Changing a minibinder against a DUF397 protein

The target was a DUF397 domain-containing protein from Kitasatospora.

Target sequence: MPTQIPAPGTDRATWHKARASSGTGGCVEVADFGDLVAVRDSKDLQRPPHLYPRNAWRDFTSRLRALGAVPFTTGQIQVTITADGTIALHDLIHHMAPHHYTAFEWDCFLDGVRSLEPELACA

Starting minibinder sequence: SLRRRKRRQLRELKRQLREDGIKIPRSILEFMDKVPKMTLREIKEAIKGMNSEDKYFGLRVYLAAERAVVEAEEEFGYEINEEVYEALLAAEQ

Structure prediction before any mutation:
Amino acid sequence: MPTQIPAPGTDRATWHKARASSGTGGCVEVADFGDLVAVRDSKDLQRPPHLYPRNAWRDFTSRLRALGAVPFTTGQIQVTITADGTIALHDLIHHMAPHHYTAFEWDCFLDGVRSLEPELACA
Amino acid sequence: SLRRRKRRQLRELKRQLREDGIKIPRSILEFMDKVPKMTLREIKEAIKGMNSEDKYFGLRVYLAAERAVVEAEEEFGYEINEEVYEALLAAEQ
């Protein structure tokens, strides 16, 4: 019989980042809450995460994988390139402050999406 | 205290939502008043019973409470697992 093991952090959010993001200062982080997916910037945890319907995030990551580039919009989720070259992620329904990622941080996330890392798409 | 940290995080959440023009439902404001005495597990269970609009806000409340736990762990230098969390809340009674 296996020893009784405490539930591993099930009362905590589990944040996933792309494998390529290991050891970086900041990155796109994603947490799956079932009906909602949370997305944050790990370098700015005071900025509230965005909460998207699961299907909206799935559609966004599918489009990102197909295009391999920004900018674009998929329903309530828009990704843009700012004048200084950073990547801005916008929630067009709740109008929360956008997340800003460096091009490097975004490229790591894109690599994870294109490599089909399952935790990022929350499919 | 963990309750005080949660209250601080909830005040910050309220400020952020109001600055963005997002109105907090009264049901969620009432829920926020209870959260300082709840475990993260109890908060997650309460969210399951909410309608879709309230679930959005409930999850934001959960994340604020979790951030208070993370801040406490960083200050204390050890992980606050479920058993430690319950003990801390009980000691604050």

All structures and changes in binding described here were predicted by computation, and none was measured.

The starting design served as the first template, the best design so far against which a trial was judged. The first trial changed the binder's Lys44 to Thr, Tyr56 to Val and Leu63 to Val, and was predicted to be severely damaging. Lys44, in helix 3, had rested against the target's Asp11. In helix 4, Tyr56 had touched the target's Leu51 and His94, and Leu63 its Phe33. The variant could no longer be placed reliably on the target. All three replacements were shorter and branched near the backbone, so lost reach and poorer helix stability were plausible causes.

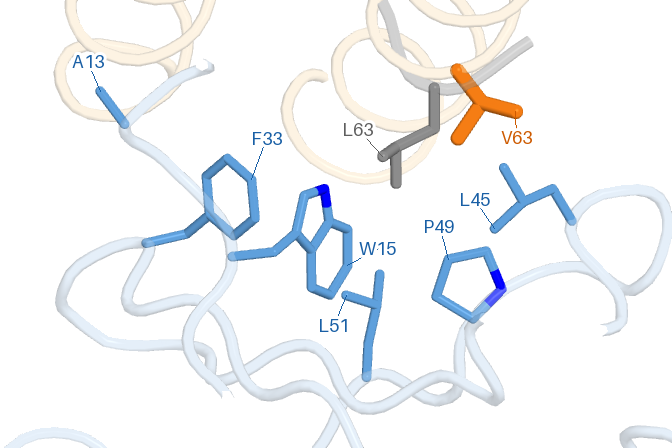
Leu63 to Val near the target's Phe33, Pro49 and Leu51, with the old side chain in gray, the new one in orange and target residues in blue. Dashes in these pictures mark polar contacts in a single prediction; some don't hold up in repeat predictions, and the text doesn't count them.

Changing Glu30 to Arg, Glu66 to Asp and Ala87 to Ile was predicted to be beneficial. Positions 30 and 87, in helices 2 and 5, made no lasting contact with the target before or after. Glu66, in helix 4, had lain against the target's Arg12 and Ala13 and hydrogen-bonded to the Ala13 backbone. Asp kept that bond and formed a salt bridge with Arg12, perhaps because its shorter side chain placed the charge better. The trial did not isolate that change, and all three entered the template.

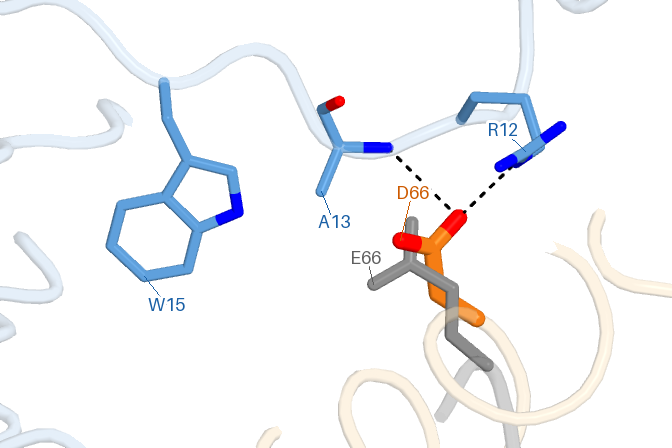
Glu66 to Asp beside the target's Arg12, Ala13 and Trp15.

Lys14 to Arg, in helix 1, was predicted to be neutral. The change preserved the positive charge, and neither side chain engaged the target consistently. Contacts appeared elsewhere, including one between the binder's Ile22 and the target's His94, but brought no clear advantage. The template kept Lys14.

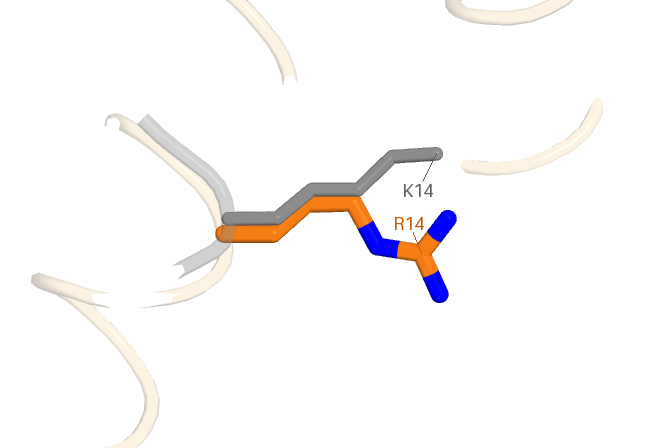
Lys14 to Arg, with no target residue near enough to be shown.

Next, Tyr56 to Ile was predicted to be tolerated. Ile kept the contact with the target's Leu51 and exchanged His94 for Leu36, a reasonable neighbor for an aliphatic side chain. The binder's Arg60 lost its hydrogen bond to the target's Pro49 backbone, while Leu63 reached the target's Trp15. An aromatic ring therefore seemed dispensable at position 56, although Tyr stayed in the template.

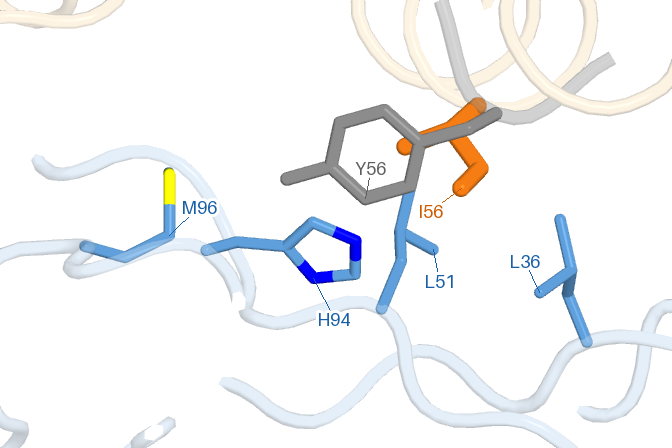
Tyr56 to Ile among the target's Leu36, Leu51, His94 and Met96.

With Arg67 to Ile and Glu73 to Arg, both in helix 4, predicted binding was much weaker. Arg67 had leaned on the target's Leu45, and Glu73 had formed a salt bridge with its Arg12. The variant had no dependable binding arrangement. Putting a positive charge where an acid had met Arg12 could have caused repulsion, though the change at 67 may also have contributed. Both were discarded.

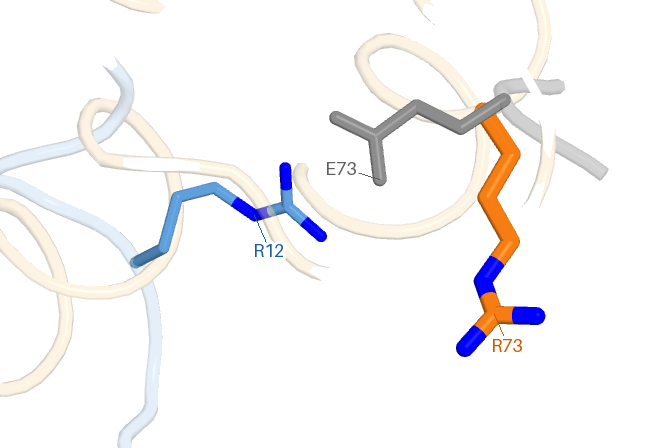
Glu73 to Arg near the target's Arg12, with the variant overlaid on the template's pose.

Arg60 to Leu, also in helix 4, was predicted to be advantageous. Arg had hydrogen-bonded to the target's Pro49 backbone and touched its Leu51 and Met96. Leu gave up the bond and settled against Pro49 and Leu51. In helix 1, Leu13 gained contact with the target's Pro48, and Asp20 with its Met96 and Ala97, while the binder's Lys55 lost a salt bridge to the target's Asp35. Burying a charge among greasy residues is costly, which may explain why Leu suited this patch better. Leu60 joined the template.

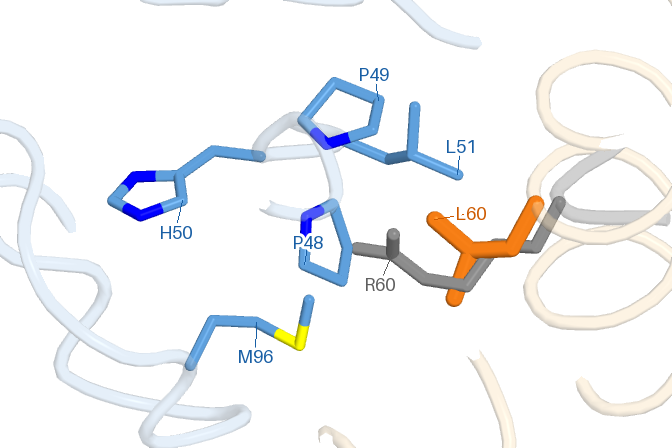
Arg60 to Leu beside the target's Pro48, Pro49, Leu51 and Met96.

Glu12 to Leu, in helix 1, left predicted binding about the same. Glu had only grazed the target's Gln46, whereas Leu sat against it. A hydrophobic side chain probably had little to gain from this polar loop residue, and the change was not kept.

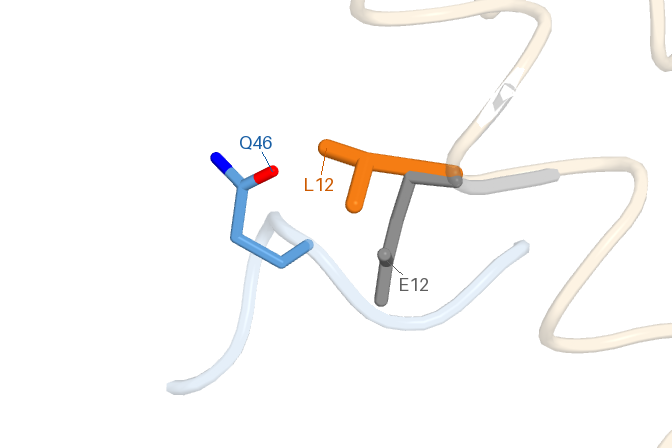
Glu12 to Leu next to the target's Gln46.

Asp66 to Thr was predicted to be deleterious. Asp had supplied both a salt bridge to the target's Arg12 and a hydrogen bond to its Ala13 backbone. Thr, uncharged and branched, made neither and scarcely reached those residues. This single change suggested that a carboxylate mattered here, and Asp66 remained.

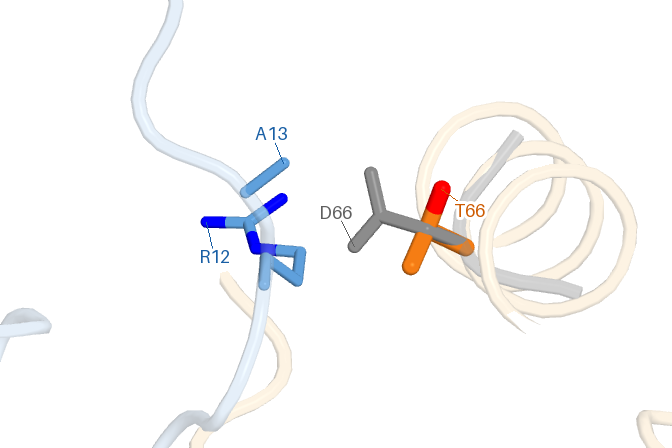
Asp66 to Thr beside the target's Arg12 and Ala13.

Predicted binding was weaker when Leu59 to Val was paired with Asp66 to Glu. Leu59, in helix 4, had nestled against the target's Phe33, Leu36 and Leu51, and the smaller Val lost Leu36. Glu66 kept the hydrogen bond to the target's Ala13 backbone but not the salt bridge to Arg12. Looser hydrophobic packing, poorer charge pairing or both could have been responsible. The template was unchanged.

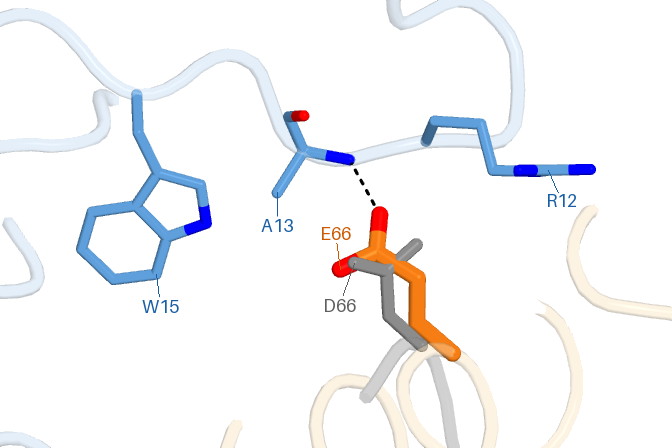
Asp66 to Glu near the target's Arg12, Ala13 and Trp15.

The following trial combined Leu59 to Val and Asp66 to Glu with Arg67 to Pro, and was predicted to be damaging. This time Val59 touched all three of Leu's target partners, so losing Leu36 could not explain both results. Glu66 again lacked the salt bridge. Pro67 gave up Arg's contact and backbone hydrogen bond with the target's Leu45, and proline also tends to disrupt helices. The binder's Glu71 lost its hydrogen bond to the target's Gln46 as well. None of the changes was kept.

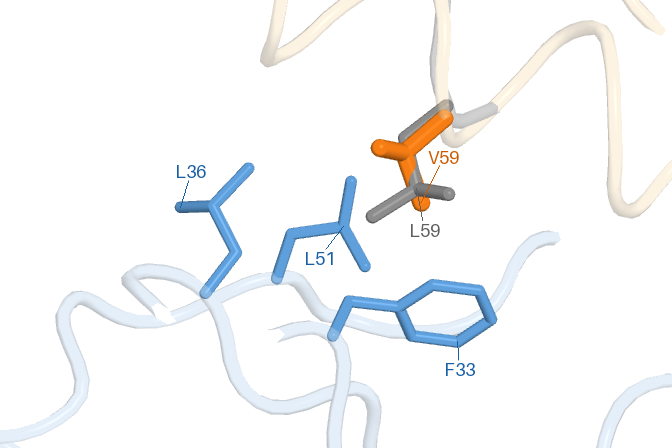
Leu59 to Val among the target's Phe33, Leu36 and Leu51.

Tyr56 to Trp together with Asp66 to Glu was predicted to be neutral. The larger ring retained the target's Leu51 and His94, reached its Met96, and added hydrogen bonds to His94 and the Leu51 backbone. Glu66 once more made no salt bridge to the target's Arg12. Either Trp offset that loss, or Glu cost little and Val59 had been the main liability in the two preceding trials. The template stayed as it was.

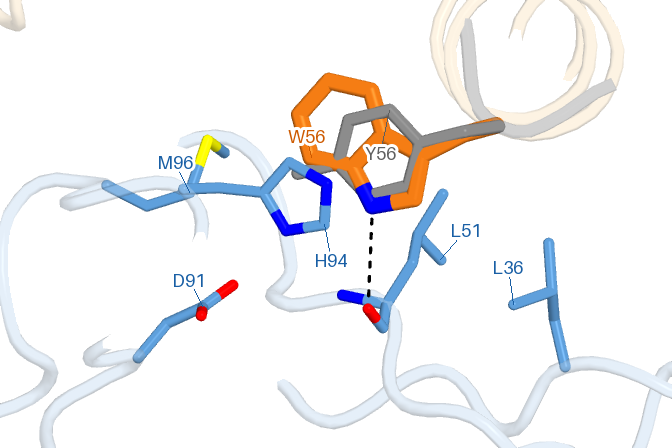
Tyr56 to Trp near the target's Leu51, His94 and Met96.

Leu40 to Val, Leu59 to Glu and Asn81 to Val were together predicted to be strongly deleterious. Leu40, in helix 3, had touched the target's Arg12, and Asn81, in a loop, had only brushed its Ala7 and Pro8. No convincing complex emerged, and the variant was dropped. Glu59 was the likeliest culprit, since it would put a charge against the target's hydrophobic Phe33, Leu36 and Leu51, but it was not tested alone.

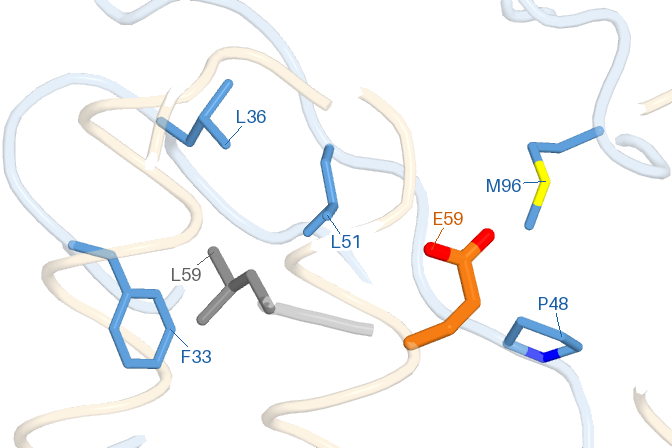
Leu59 to Glu near the target's Phe33, Leu36 and Leu51, with the variant superimposed on the template's pose.

Changing Ile22 to Ala and Leu40 to Val gave weaker predicted binding. Ile22, in the loop after helix 1, had lain against the target's Met96, and Ala was too short to hold that contact. Val40 still touched the target's Arg12 and added Asp11, although the binder's Asp66 packed less closely on Arg12. The lost hydrophobic contact offered a simple explanation, but Val40 could have shared the blame. The template kept Ile22 and Leu40.

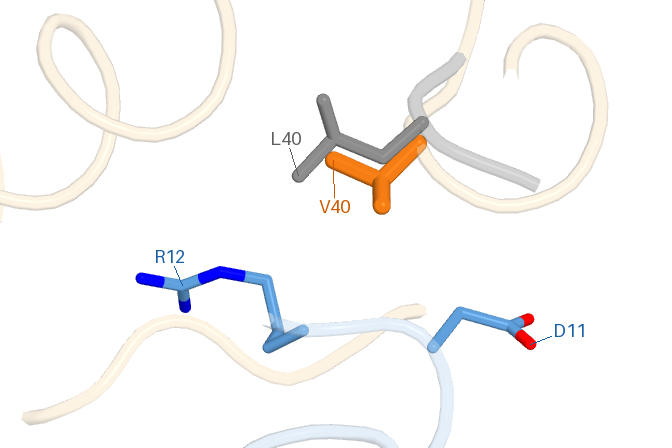
Leu40 to Val beside the target's Asp11 and Arg12.

Tyr62 to Gln with Val70 to Gln, both in helix 4, was predicted to be highly damaging. Tyr62 had done two jobs, packing against the target's Phe33 and hydrogen-bonding to the backbone of its Asp11 and Ala13. Gln62 lost the bonds and hardly met Phe33, while position 70 made only glancing contacts before and after. The binder shifted, separating Leu59 from the target's Leu51 and breaking the salt bridge between Asp66 and the target's Arg12. This pointed to Tyr62 as an anchor, though the paired change left some doubt. Neither change was retained.

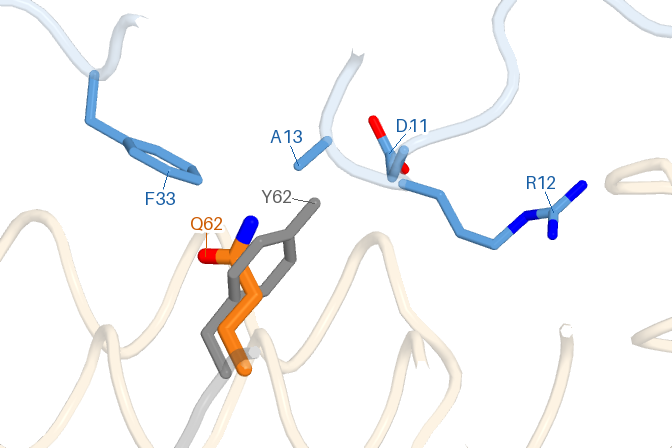
Tyr62 to Gln near the target's Asp11, Ala13 and Phe33.

Glu73 to Met was predicted to be tolerated. Met replaced the salt bridge to the target's Arg12 with simple packing, and the binder's Lys44 gained a hydrogen bond to the target's Thr10 backbone. The bridge thus appeared expendable, so its loss alone was unlikely to explain the earlier result with Arg73 and Ile67. Glu73 stayed in the template.

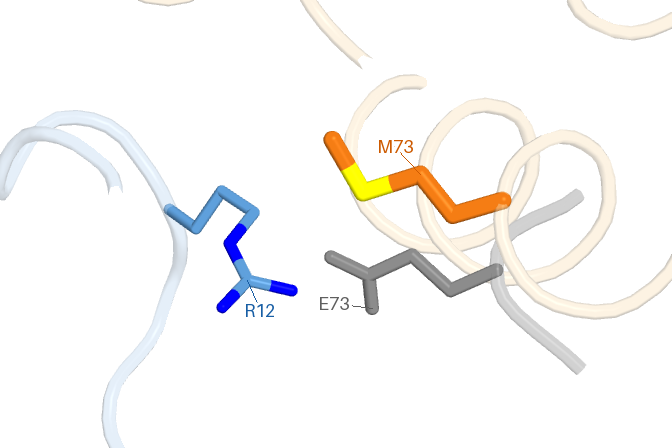
Glu73 to Met next to the target's Arg12.

A trial of Glu12 to Met, Tyr56 to Lys and Leu60 to Phe was predicted to be deleterious. Met12 rested on the target's Gln46, much as Leu had. Lys56 hydrogen-bonded to the target's His94 and touched Leu36 but lost Leu51, while Phe60 added the target's Pro48 and Met96 to Leu's contacts. The binder's Gln16 and Glu71 both lost hydrogen bonds to the target's Gln46. A charge near the hydrophobic patch or crowding by Phe may have outweighed the new contacts, and the variant was set aside.

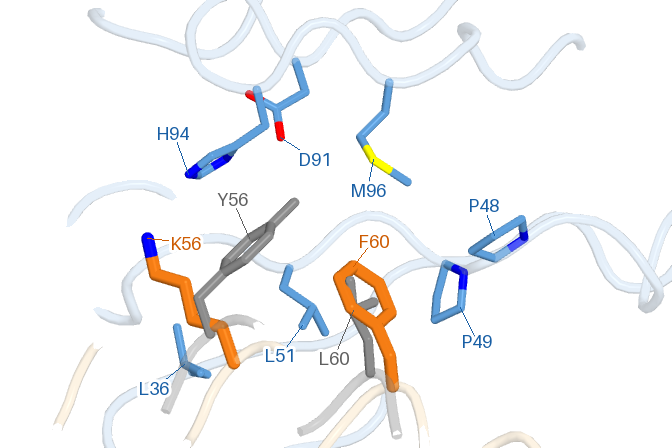
Tyr56 to Lys and Leu60 to Phe near the target's Leu36, Pro49, Leu51, His94 and Met96.

Predicted binding was essentially unchanged by Leu59 to Tyr and Glu82 to Leu. Tyr59 kept the contacts with the target's Phe33, Leu36 and Leu51, suggesting room for a ring. Leu82, in helix 5, removed a negative charge near the target's Asp11 and lightly touched its Pro8. The binder's Lys55 regained its salt bridge to the target's Asp35, but Asp66 lost its bridge to Arg12. Gains and losses may have cancelled, and the template was retained.

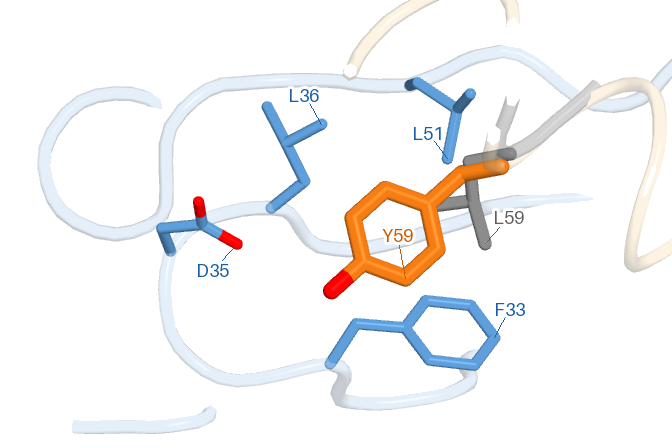
Leu59 to Tyr among the target's Phe33, Asp35, Leu36 and Leu51.

Gln16 to Phe and Tyr85 to Glu were together predicted to be beneficial. Gln16, in helix 1, had hydrogen-bonded to the target's Gln46 backbone and touched its Pro48. Phe gave up the bond and spread across Gln46, Arg47 and Pro48. Position 85, in helix 5, had no persistent target contact in either form. Aromatic rings pack well against proline and the aliphatic parts of long side chains, making Phe16 the likelier source of the gain, though it was not isolated. Both changes were carried forward.

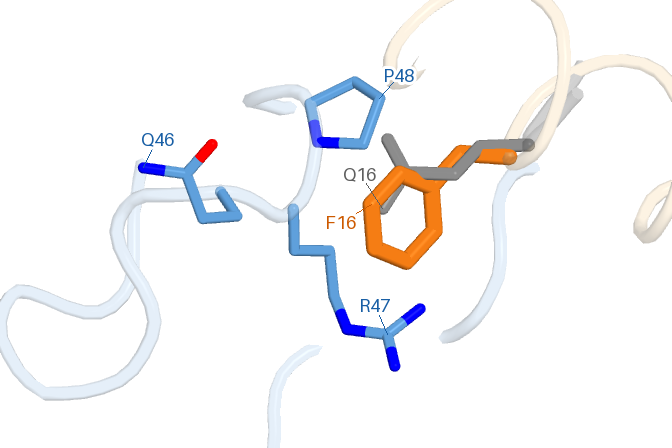
Gln16 to Phe against the target's Gln46, Arg47 and Pro48.

That variant was the best design overall, with a confidently modelled interface and much stronger predicted binding than the start. It carried Phe16, Arg30, Leu60, Asp66, Glu85 and Ile87.

Final sequence: SLRRRKRRQLRELKRFLREDGIKIPRSILRFMDKVPKMTLREIKEAIKGMNSEDKYFGLLVYLAADRAVVEAEEEFGYEINEEVEEILLAAEQ

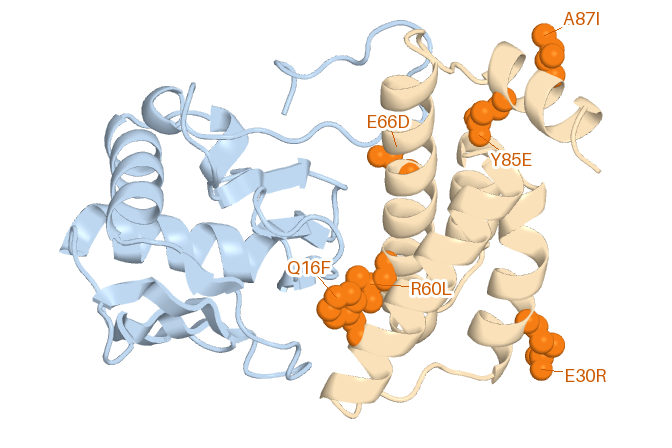
The final complex, with the target in pale blue, the binder in pale orange and side chains that differ from the start as orange spheres.

For this target, the predictions favor an interface built on binder helix 4, with hydrophobic side chains facing the target's Phe33, Leu36, Pro49 and Leu51. That means Leu rather than Arg at 60, Leu at 63, and Leu or possibly Tyr at 59, while 56 accepts Tyr, Ile and probably Trp. Against the target's loop from Asp11 to Ala13, they favor Tyr62 for its ring and hydrogen bonds, and an acid at 66, probably best as Asp. Position 73 accepts Glu or Met. At the edges, the favored design lays Phe16 over the target's Gln46 to Pro48 and Ile22 against its Met96.

The predictions disfavor Thr at 66. Less certainly, because these changes came in groups, they argue against charges at 56 or 59, shrinking 22, 59, 62 or 63, proline within helix 4, and a positive charge facing the target's Arg12.